# Design review: a minibinder against CbpM

The target was CbpM, a bacterial chaperone-modulator protein. Its site combined an extended N-terminal strand, the loop that follows it, and a neighboring helical surface with both hydrophobic and charged side chains. All structures and binding effects described here were computed, and none was measured.

Target sequence: MSNEVIISSVTVLDDNTRFTLLELCRLGQTSAEWVIELVEEGVLEPEGSEIGDWRFGADALKRLQAVQRLQRDLRINLPGAALVLELLEEVEMLRQRYES

Starting binder, 64 residues: HIRVVILPDDDEIFVLLRERGELIAHAIVRRRRGATVVFVSDDGRRFRARVLGPRRVRVSLILN

Structure prediction before any mutation:
């Protein structure tokens, strides 16, 4: 039986969290070069003026993972995956308008 | 001293540990009550994340 000390019981997502480029790469298991491509394609829109100052929100991690899945599953290039992602997000926006 | 951040996504939850502003460990666990994962920080400390509900995660430090 291992001894454990509870350090936190978290009940709420902190939507204000921000990640550096290095942290995002670590969480997404990908390279800085790939993330930079996502920014150039407009998939990710970090805060900050220089790469060293970039800060990404929680939505960036979700979009990064979504693009990875699209490219893996559909075997399409990055511009194609970016377009699909934009269309899926538009569909979700329209659905929310009808449900609220 | 260790801040725990939870980021749920569809069927998974990212569990992040920050200490003094730095990300020292992370884990991904199924978004299902009872799911657990053991993960290790950069300095070798071991932690367990346990999902207690759809929006609740308990994180503990595993002692020797």
């Amino acid at each position: 039986m291992s001894n454990e000390v509870i350090i936190s019981s978290v009940t709420v997502l902190d939507d204000n969290t921000r990640f550096t480029l290095l942290e995002l790469c670590r969480l997404g298991q990908t390279s800085a070069e790939w993330v930079i491509e996502l920014v150039e394609e407009g998939v990710l829109e970090p805060e900050g003026s220089e790469i060293g100052d970039w800060r990404f929100g929680a939505d960036a991690l979700k979009r990064l993972q979504a693009v990875q899945r699209l490219q893996r599953d559909l075997r399409i290039n990055l511009p194609g995956a970016a377009l699909v992602l934009e269309l899926l997000e538009e569909v979700e926006m329209l659905r929310q308008r009808y449900e609220s | 001293h260790i801040r725990v951040v939870i980021l749920p996504d569809d069927d998974e939850i990212f569990v992040l540990l920050r200490e003094r502003g730095e990300l020292i460990a992370h884990a991904i666990v199924r978004r299902r009550r009872g799911a657990t994962v053991v993960f290790v920080s950069d300095d070798g400390r071991r932690f367990r994340a346990r999902v207690l509900g759809p929006r609740r995660v308990r994180v503990s430090l595993i002692l020797n």

At each step, a script made replacements in the incumbent, the best design up to that point, and the variant was compared with it.

## The E23–L27 helix and the paired strands

Step 1 made L23H+L61M. Binder L23 had rested against target E23 and L27, with a backbone hydrogen bond to R26, while binder L61 had paired its backbone with target V5. According to the structural model, L23H+L61M decreased binding to the target. The variant could not be placed reliably, so its contacts offered no explanation, and the starting design remained the incumbent.

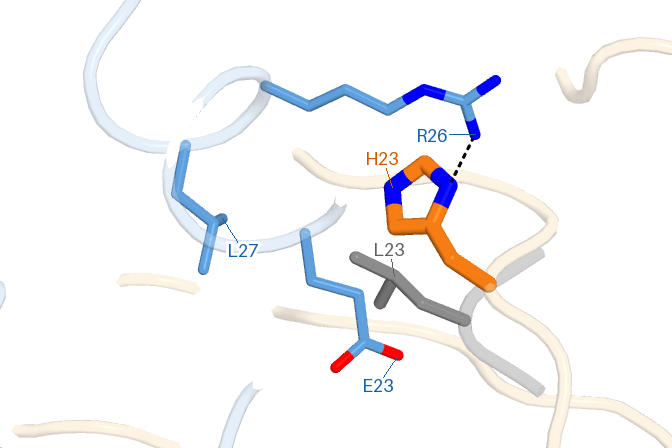
Binder L23H beside target E23, R26 and L27, with the old side chain in gray, the new one in orange and the target's residues in blue. The close-ups each come from a single predicted structure, whose polar contacts are dashed; only those that persist from model to model count as bonds in the text.

Step 2 made L23H+V57M, combining the same change at the helix with one at binder V57, whose backbone had hydrogen-bonded to that of target V10. The pair seemed to diminish predicted affinity and was dropped. Again, no dependable complex emerged.

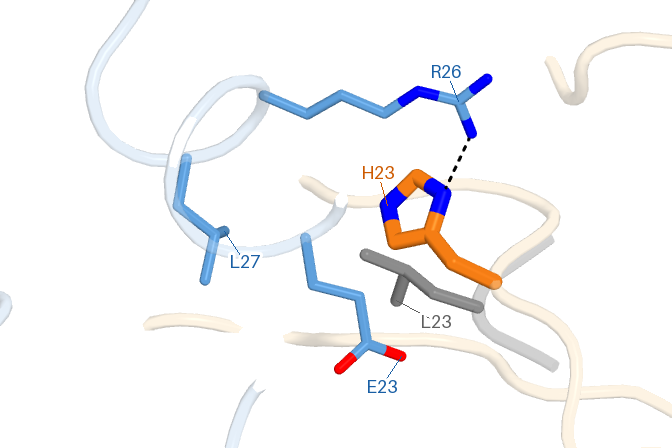
Binder L23H with target E23, R26 and L27.

Step 3 made I6S+L23H. Binder I6 had lain against target V10, and binder L23 against the helix. The variant's modelled grip on the target was looser than before, and its placement was uncertain. L23H was common to all three setbacks, which suggested that a polar ring was a poor substitute for leucine beside target L27, although it was never tested alone.

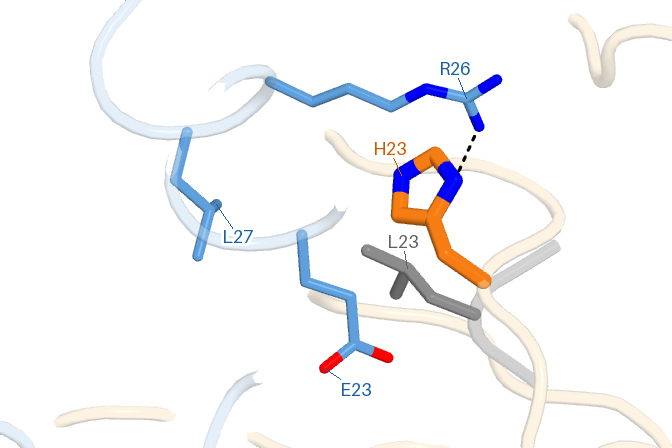
The binder's L23H replacement near target E23, R26 and L27.

## The V10–L13 loop and the A58–R69 helix

Step 4 made R55N+R56E. Binder R55 had only grazed target V10 through L13, and binder R56 had leaned on target T11. According to the structural model, R55N+R56E increased binding, and the variant became the incumbent. N55 still brushed V10 through V12 and E56 still met T11, so the contacts did not explain the gain. Shedding positive charge may have helped, perhaps by easing repulsion within this arginine-rich stretch of the binder.

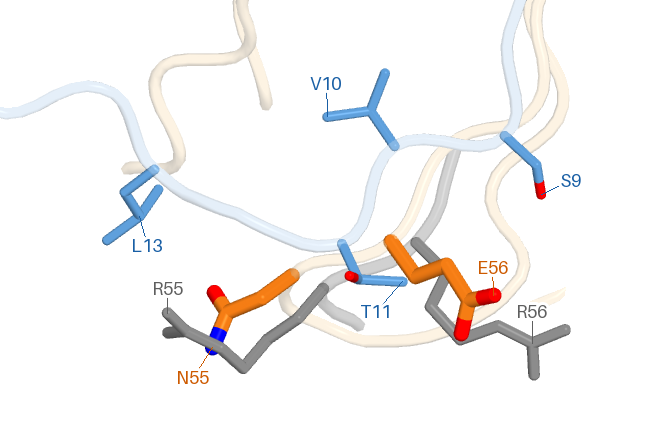
Binder R55N+R56E with target S9, V10, T11 and L13.

Step 5 made L7V+F14N. Binder L7 had touched target F19, and binder F14 had covered target L61 and Q65. The pair seemed to enhance predicted affinity greatly and was carried forward.

Binder V7 now nestled against target L13, A58, L61 and K62. Binder N14 kept the contact with target L61 and added a hydrogen bond to Q65, while binder D9 gained a salt bridge to target R69. The smaller side chains probably let this edge of the binder settle closer to the helix, and an amide can partner glutamine in a way that a phenyl ring cannot. Neither replacement could be credited separately.

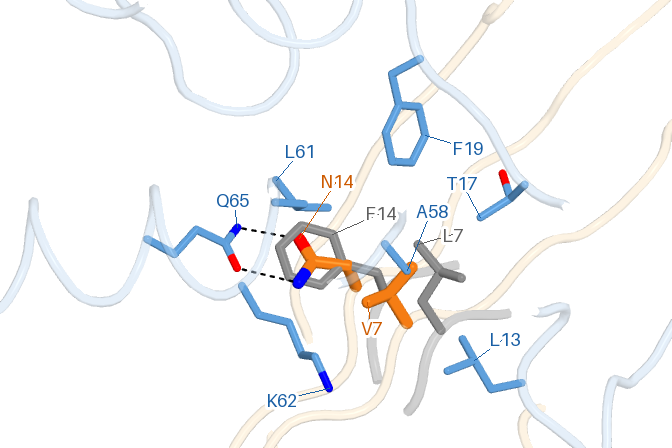
Binder L7V+F14N with target L13, T17, F19, A58, L61, K62 and Q65.

Step 6 made N14D+R48V. Binder N14 had engaged target L61 and Q65, and binder R48 had formed a salt bridge with target E4. The variant's computed grip was looser than before, and it was set aside. D14 retained both partners, but V48 scarcely reached E4. Binder R50 took up a bridge to E4, while binder I62 lost contact with it and binder V7 lost target L13. The substitute bridge may have been inadequate, or a charge at position 14 may have been costly beside a leucine.

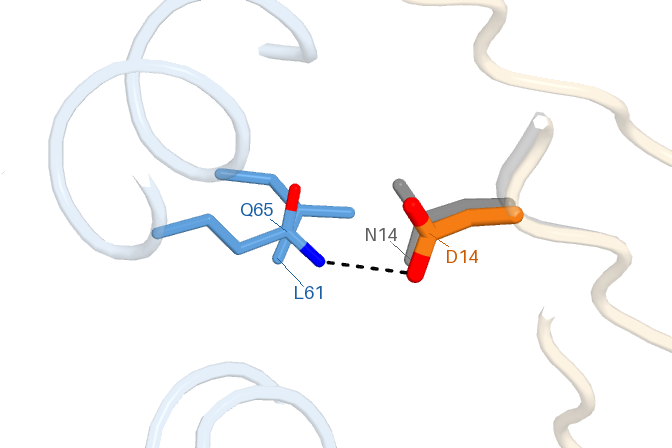
Binder N14D with target L61 and Q65.

## The N-terminal strand and its flanking contacts

Step 7 made V7A+L63H. Binder V7 had sat among target L13, A58, L61 and K62. Binder L63 had paired its backbone with target N3 and laid its side chain against target N3 and V5. According to the structural model, V7A+L63H sharply decreased binding, so the incumbent stood. No trustworthy arrangement was found. Weakening hydrophobic contact in two separate places was a plausible cause.

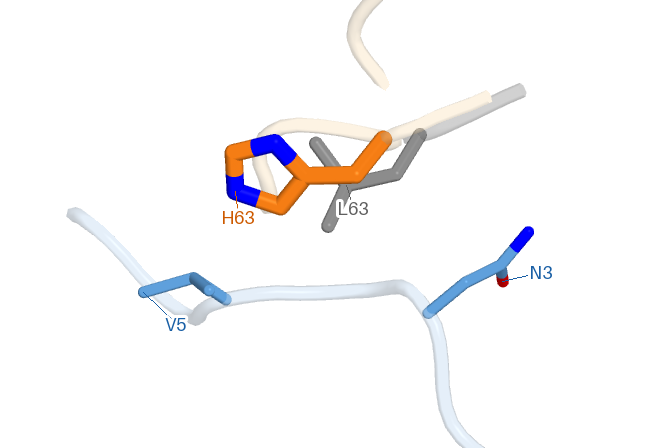
Binder L63H with target N3 and V5.

Step 8 made I6R+R48I. Binder I6 had contacted target V10, and binder R48 had bridged to target E4. The pair seemed to diminish predicted affinity severely and was not kept. The binding geometry was unresolved, but the chemistry suggested two liabilities: arginine brought charge to a nonpolar contact, and isoleucine could not form the salt bridge.

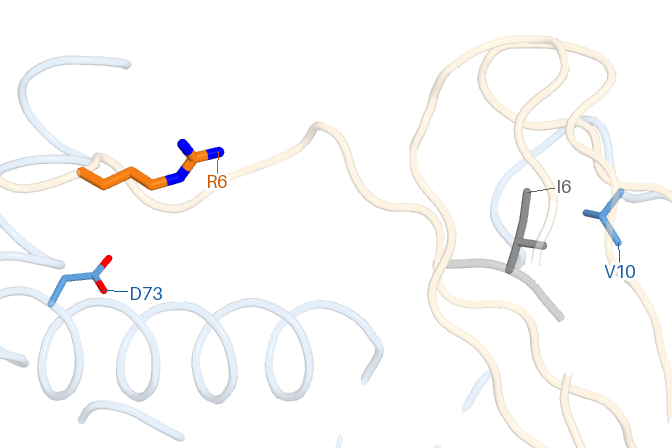
Binder I6R, laid onto the earlier design's pose, with target V10 and D73.

Step 9 made L61G+L63F. Binder L61 had paired with target V5 and rested on target I7, while binder L63 had held target N3 and V5. The variant's predicted grip was looser than before, and the incumbent stayed. F63 preserved the leucine's contacts. G61 kept its backbone hydrogen bond but lost I7, and binder V7 lost target L13. Glycine, with no side chain and little preference for strands, was the likelier source of the loss.

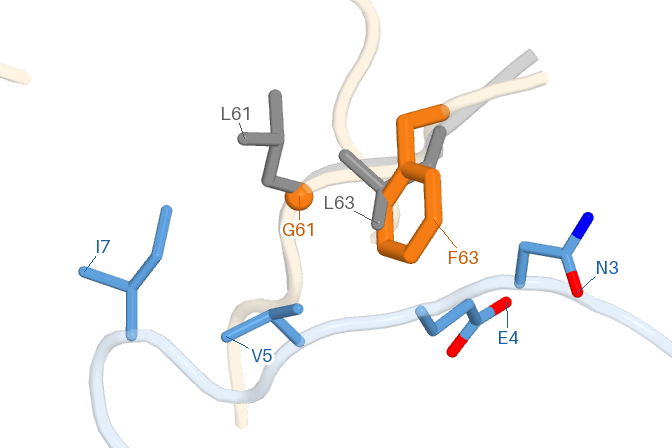
Binder L61G+L63F with target N3, E4, V5 and I7.

Step 10 made L23V+L63A. In the incumbent, binder L23 had spanned target E23, R26 and L27, and binder L63 had engaged target N3 and V5. According to the structural model, L23V+L63A greatly decreased binding, and it was discarded. V23 retained E23 and the backbone bond to R26 but no longer packed against R26 or L27. A63 lost its backbone pairing and only skimmed N3. Both side chains appeared too short for these surfaces.

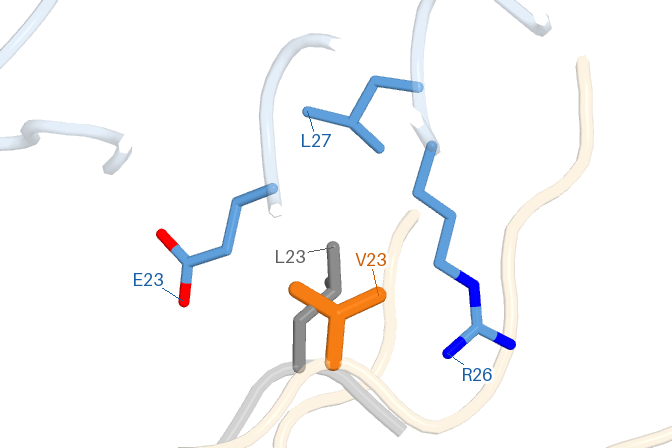
Binder L23V with target E23, R26 and L27.

Step 11 made I6F+L63T. Binder I6 had met target V10, and binder L63 had met target N3 and V5. The pair seemed to diminish computed affinity and was dropped. F6 still touched V10, while T63 hydrogen-bonded to the backbone of N3 but gave up the leucine's packing. Nearby, target I7 exchanged binder I2 for binder V4 and V59, and binder V4 and V7 lost target V10 and L13, respectively. The extra hydrogen bonding apparently did not offset the lost or rearranged nonpolar contacts.

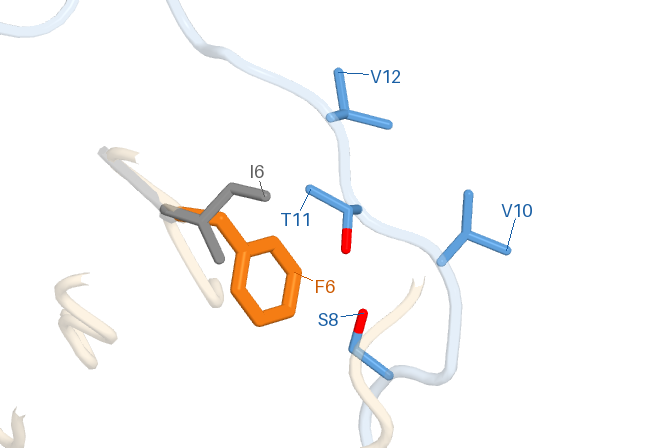
Binder I6F with target S8, V10, T11 and V12.

## The V10–T11 junction and the F19–L27 surface

Step 12 made E56I+V57A. Binder E56 had rested on target T11, and binder V57 had paired with the backbone of target V10. The variant's modelled grip was far looser than before, leaving the incumbent in place. I56 still met T11, but A57 lost the hydrogen bond and only grazed target S8 through V10. Binder V7 also lost target L13. Alanine favors strands less than valine does, so this end of the pairing may have frayed.

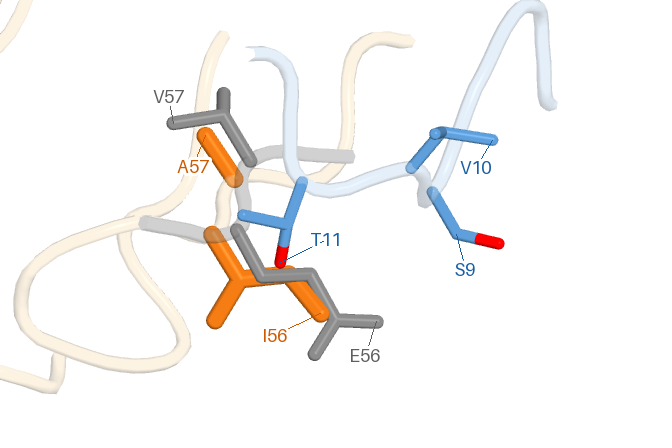
Binder E56I+V57A with target S9, V10 and T11.

Step 13 made I6W+R18K. Binder I6 had touched target V10. Binder R18 had made both a hydrogen bond to the backbone of target R18 and a salt bridge with target E23. According to the structural model, I6W+R18K steeply decreased binding, and it was rejected. With no reliable complex to inspect, the reasons were tentative: tryptophan may have crowded the loop, and lysine may have been unable to serve both of arginine's partners.

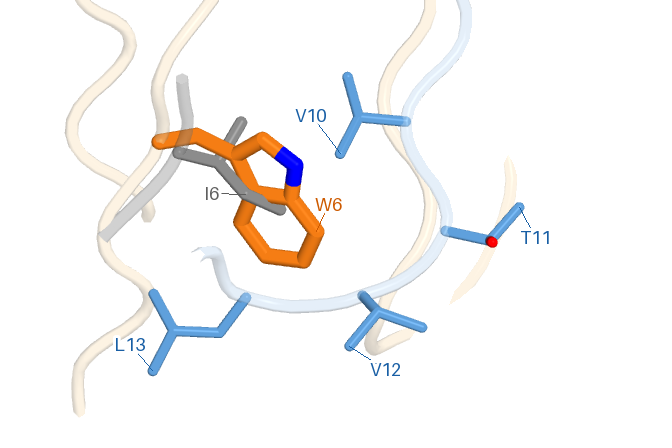
Binder I6W with target V10, T11, V12 and L13.

Step 14 made R48K+V57T. Binder R48 had bridged to target E4, and binder V57 had paired with target V10. The replacements seemed to diminish predicted affinity and were not retained. Both interactions survived, yet binder E56 lost its packing with target T11, binder S60 lost its packing with E4, and binder V4 shifted from V10 to target I7. Even these conservative changes may have disturbed the seating of the strand.

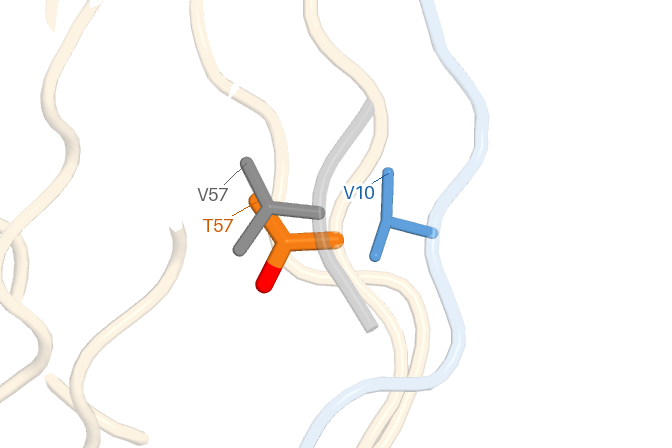
Binder V57T with target V10.

Step 15 made H26M+N55L. Binder H26 had lain against target L27, while binder N55 had lightly brushed target V10 through V12. The variant's expected grip was much looser than before, and the incumbent held. Its position on the target was too uncertain to reveal a cause. Methionine may have fitted less well than the flat ring, or leucine may have strained a loop that suited asparagine.

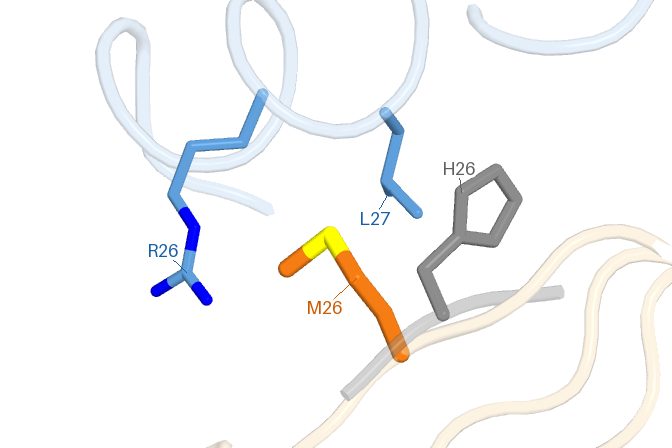
Binder H26M with target R26 and L27.

Step 16 made G21H+L23Y. Binder G21 had hardly reached target E23, whereas binder L23 had covered target E23, R26 and L27. According to the structural model, G21H+L23Y decreased binding, and it was set aside. H21 found no lasting partner. Y23 touched target L22, E23 and R26 but lost L27 and the backbone bond to R26. Binder N14 and L16 gained contacts on this helix, while binder V4, V5 and V7 lost target V10, T17 and L13, respectively. The larger ring may have tilted the binder away from the loop.

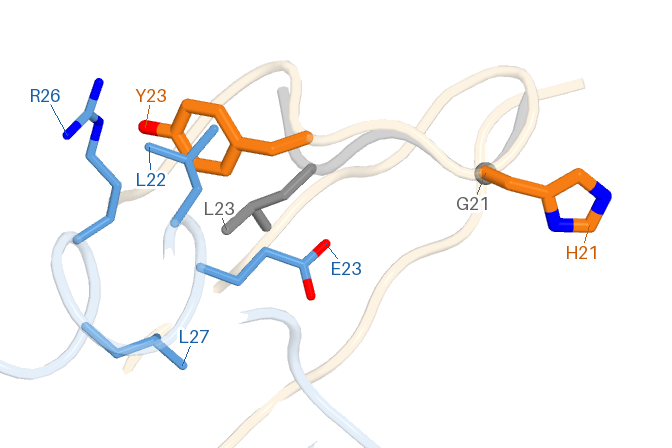
Binder G21H+L23Y with target L22, E23, R26 and L27.

## The binder's sheet and its rim

Step 17 made R3L+L16I. Binder R3 had formed a salt bridge with target D14, and binder L16 had rested against target F19 and L27. The pair seemed to enhance predicted affinity, and the variant became the incumbent. L3 had no stable target contact, and I16 kept both hydrophobic partners. Binder I6, V7 and E56 lost their contacts with target V10, L13 and T11, respectively, so the contacts did not account for the gain. Beta-branched isoleucine may have steadied its strand, but its effect was not isolated.

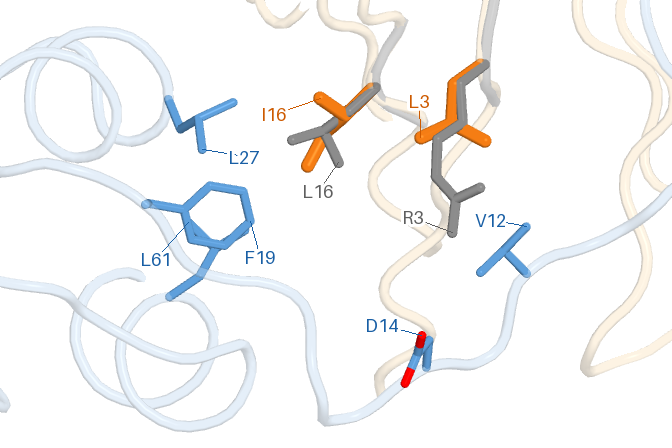
Binder R3L+L16I with target V12, D14, F19, L27 and L61.

Step 18 made R30P+R58Q. Binder R30 had made no consistent contact with the target, and binder R58 had leaned on target I6. The variant's predicted grip was about as tight as before, so the incumbent was kept. P30 likewise had no steady partner, and Q58 still met target I6. Binder I6 and E56 regained target V10 and T11. The contact at position 58 probably relied on the side chain's carbon stem more than on its charge.

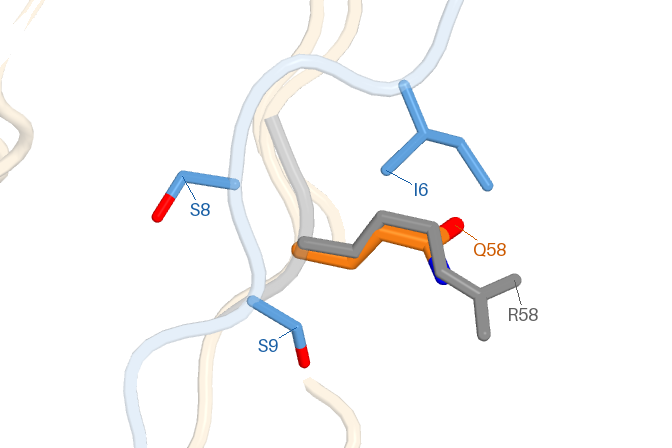
Binder R58Q with target I6, S8 and S9.

## The whole interface

The best design was the variant from step 17, carrying R3L+L7V+F14N+L16I+R55N+R56E. It was predicted to bind far better than the starting design, and its interface was modelled with confidence.

Its sequence: HILVVIVPDDDEINVILRERGELIAHAIVRRRRGATVVFVSDDGRRFRARVLGPNEVRVSLILN

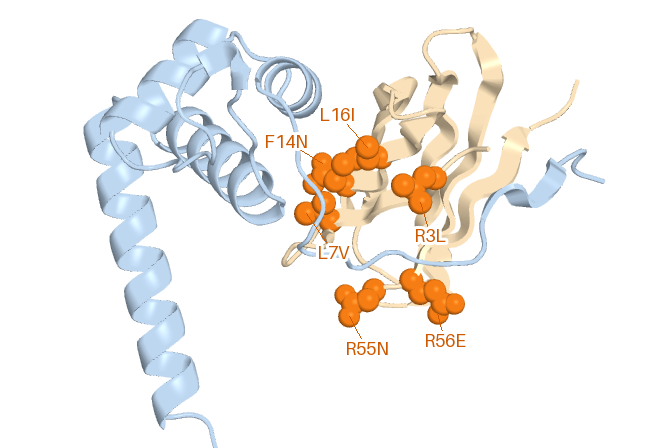
The whole final complex, with the target in pale blue, the binder in pale orange and the side chains that differ from the start as orange spheres.

Along the target's N-terminal strand, the predictions favored continuous backbone pairing through binder V59, L61 and L63, supported by valine at 57 and a salt bridge from binder R48 to target E4. Leucines at binder positions 61 and 63 and isoleucine at 6, which finally lay against target V12, were never bettered.

On the helical surface, they favored medium-sized aliphatic side chains, with binder I16 against target F19 and L27 and binder L23 across target E23, R26 and L27. Binder H26 also met L27, and salt bridges from binder R18 to target E23 and from binder D42 to target R26 bordered the patch. Beside the other helix, the preferred combination was a compact valine at binder position 7 and a neutral amide at 14 facing target Q65, with binder D9 reaching target R69.

The predictions disfavored variants with a ring or a shorter side chain at binder position 23, polar or aromatic residues at 6, glycine at 61, small or polar residues at 63, or any tested replacement of R48 or V57. The bridge to target D14 and the charge at binder position 58 appeared dispensable. Because every step changed two residues, these single-position preferences remained inferences, best supported where several different pairs pointed the same way.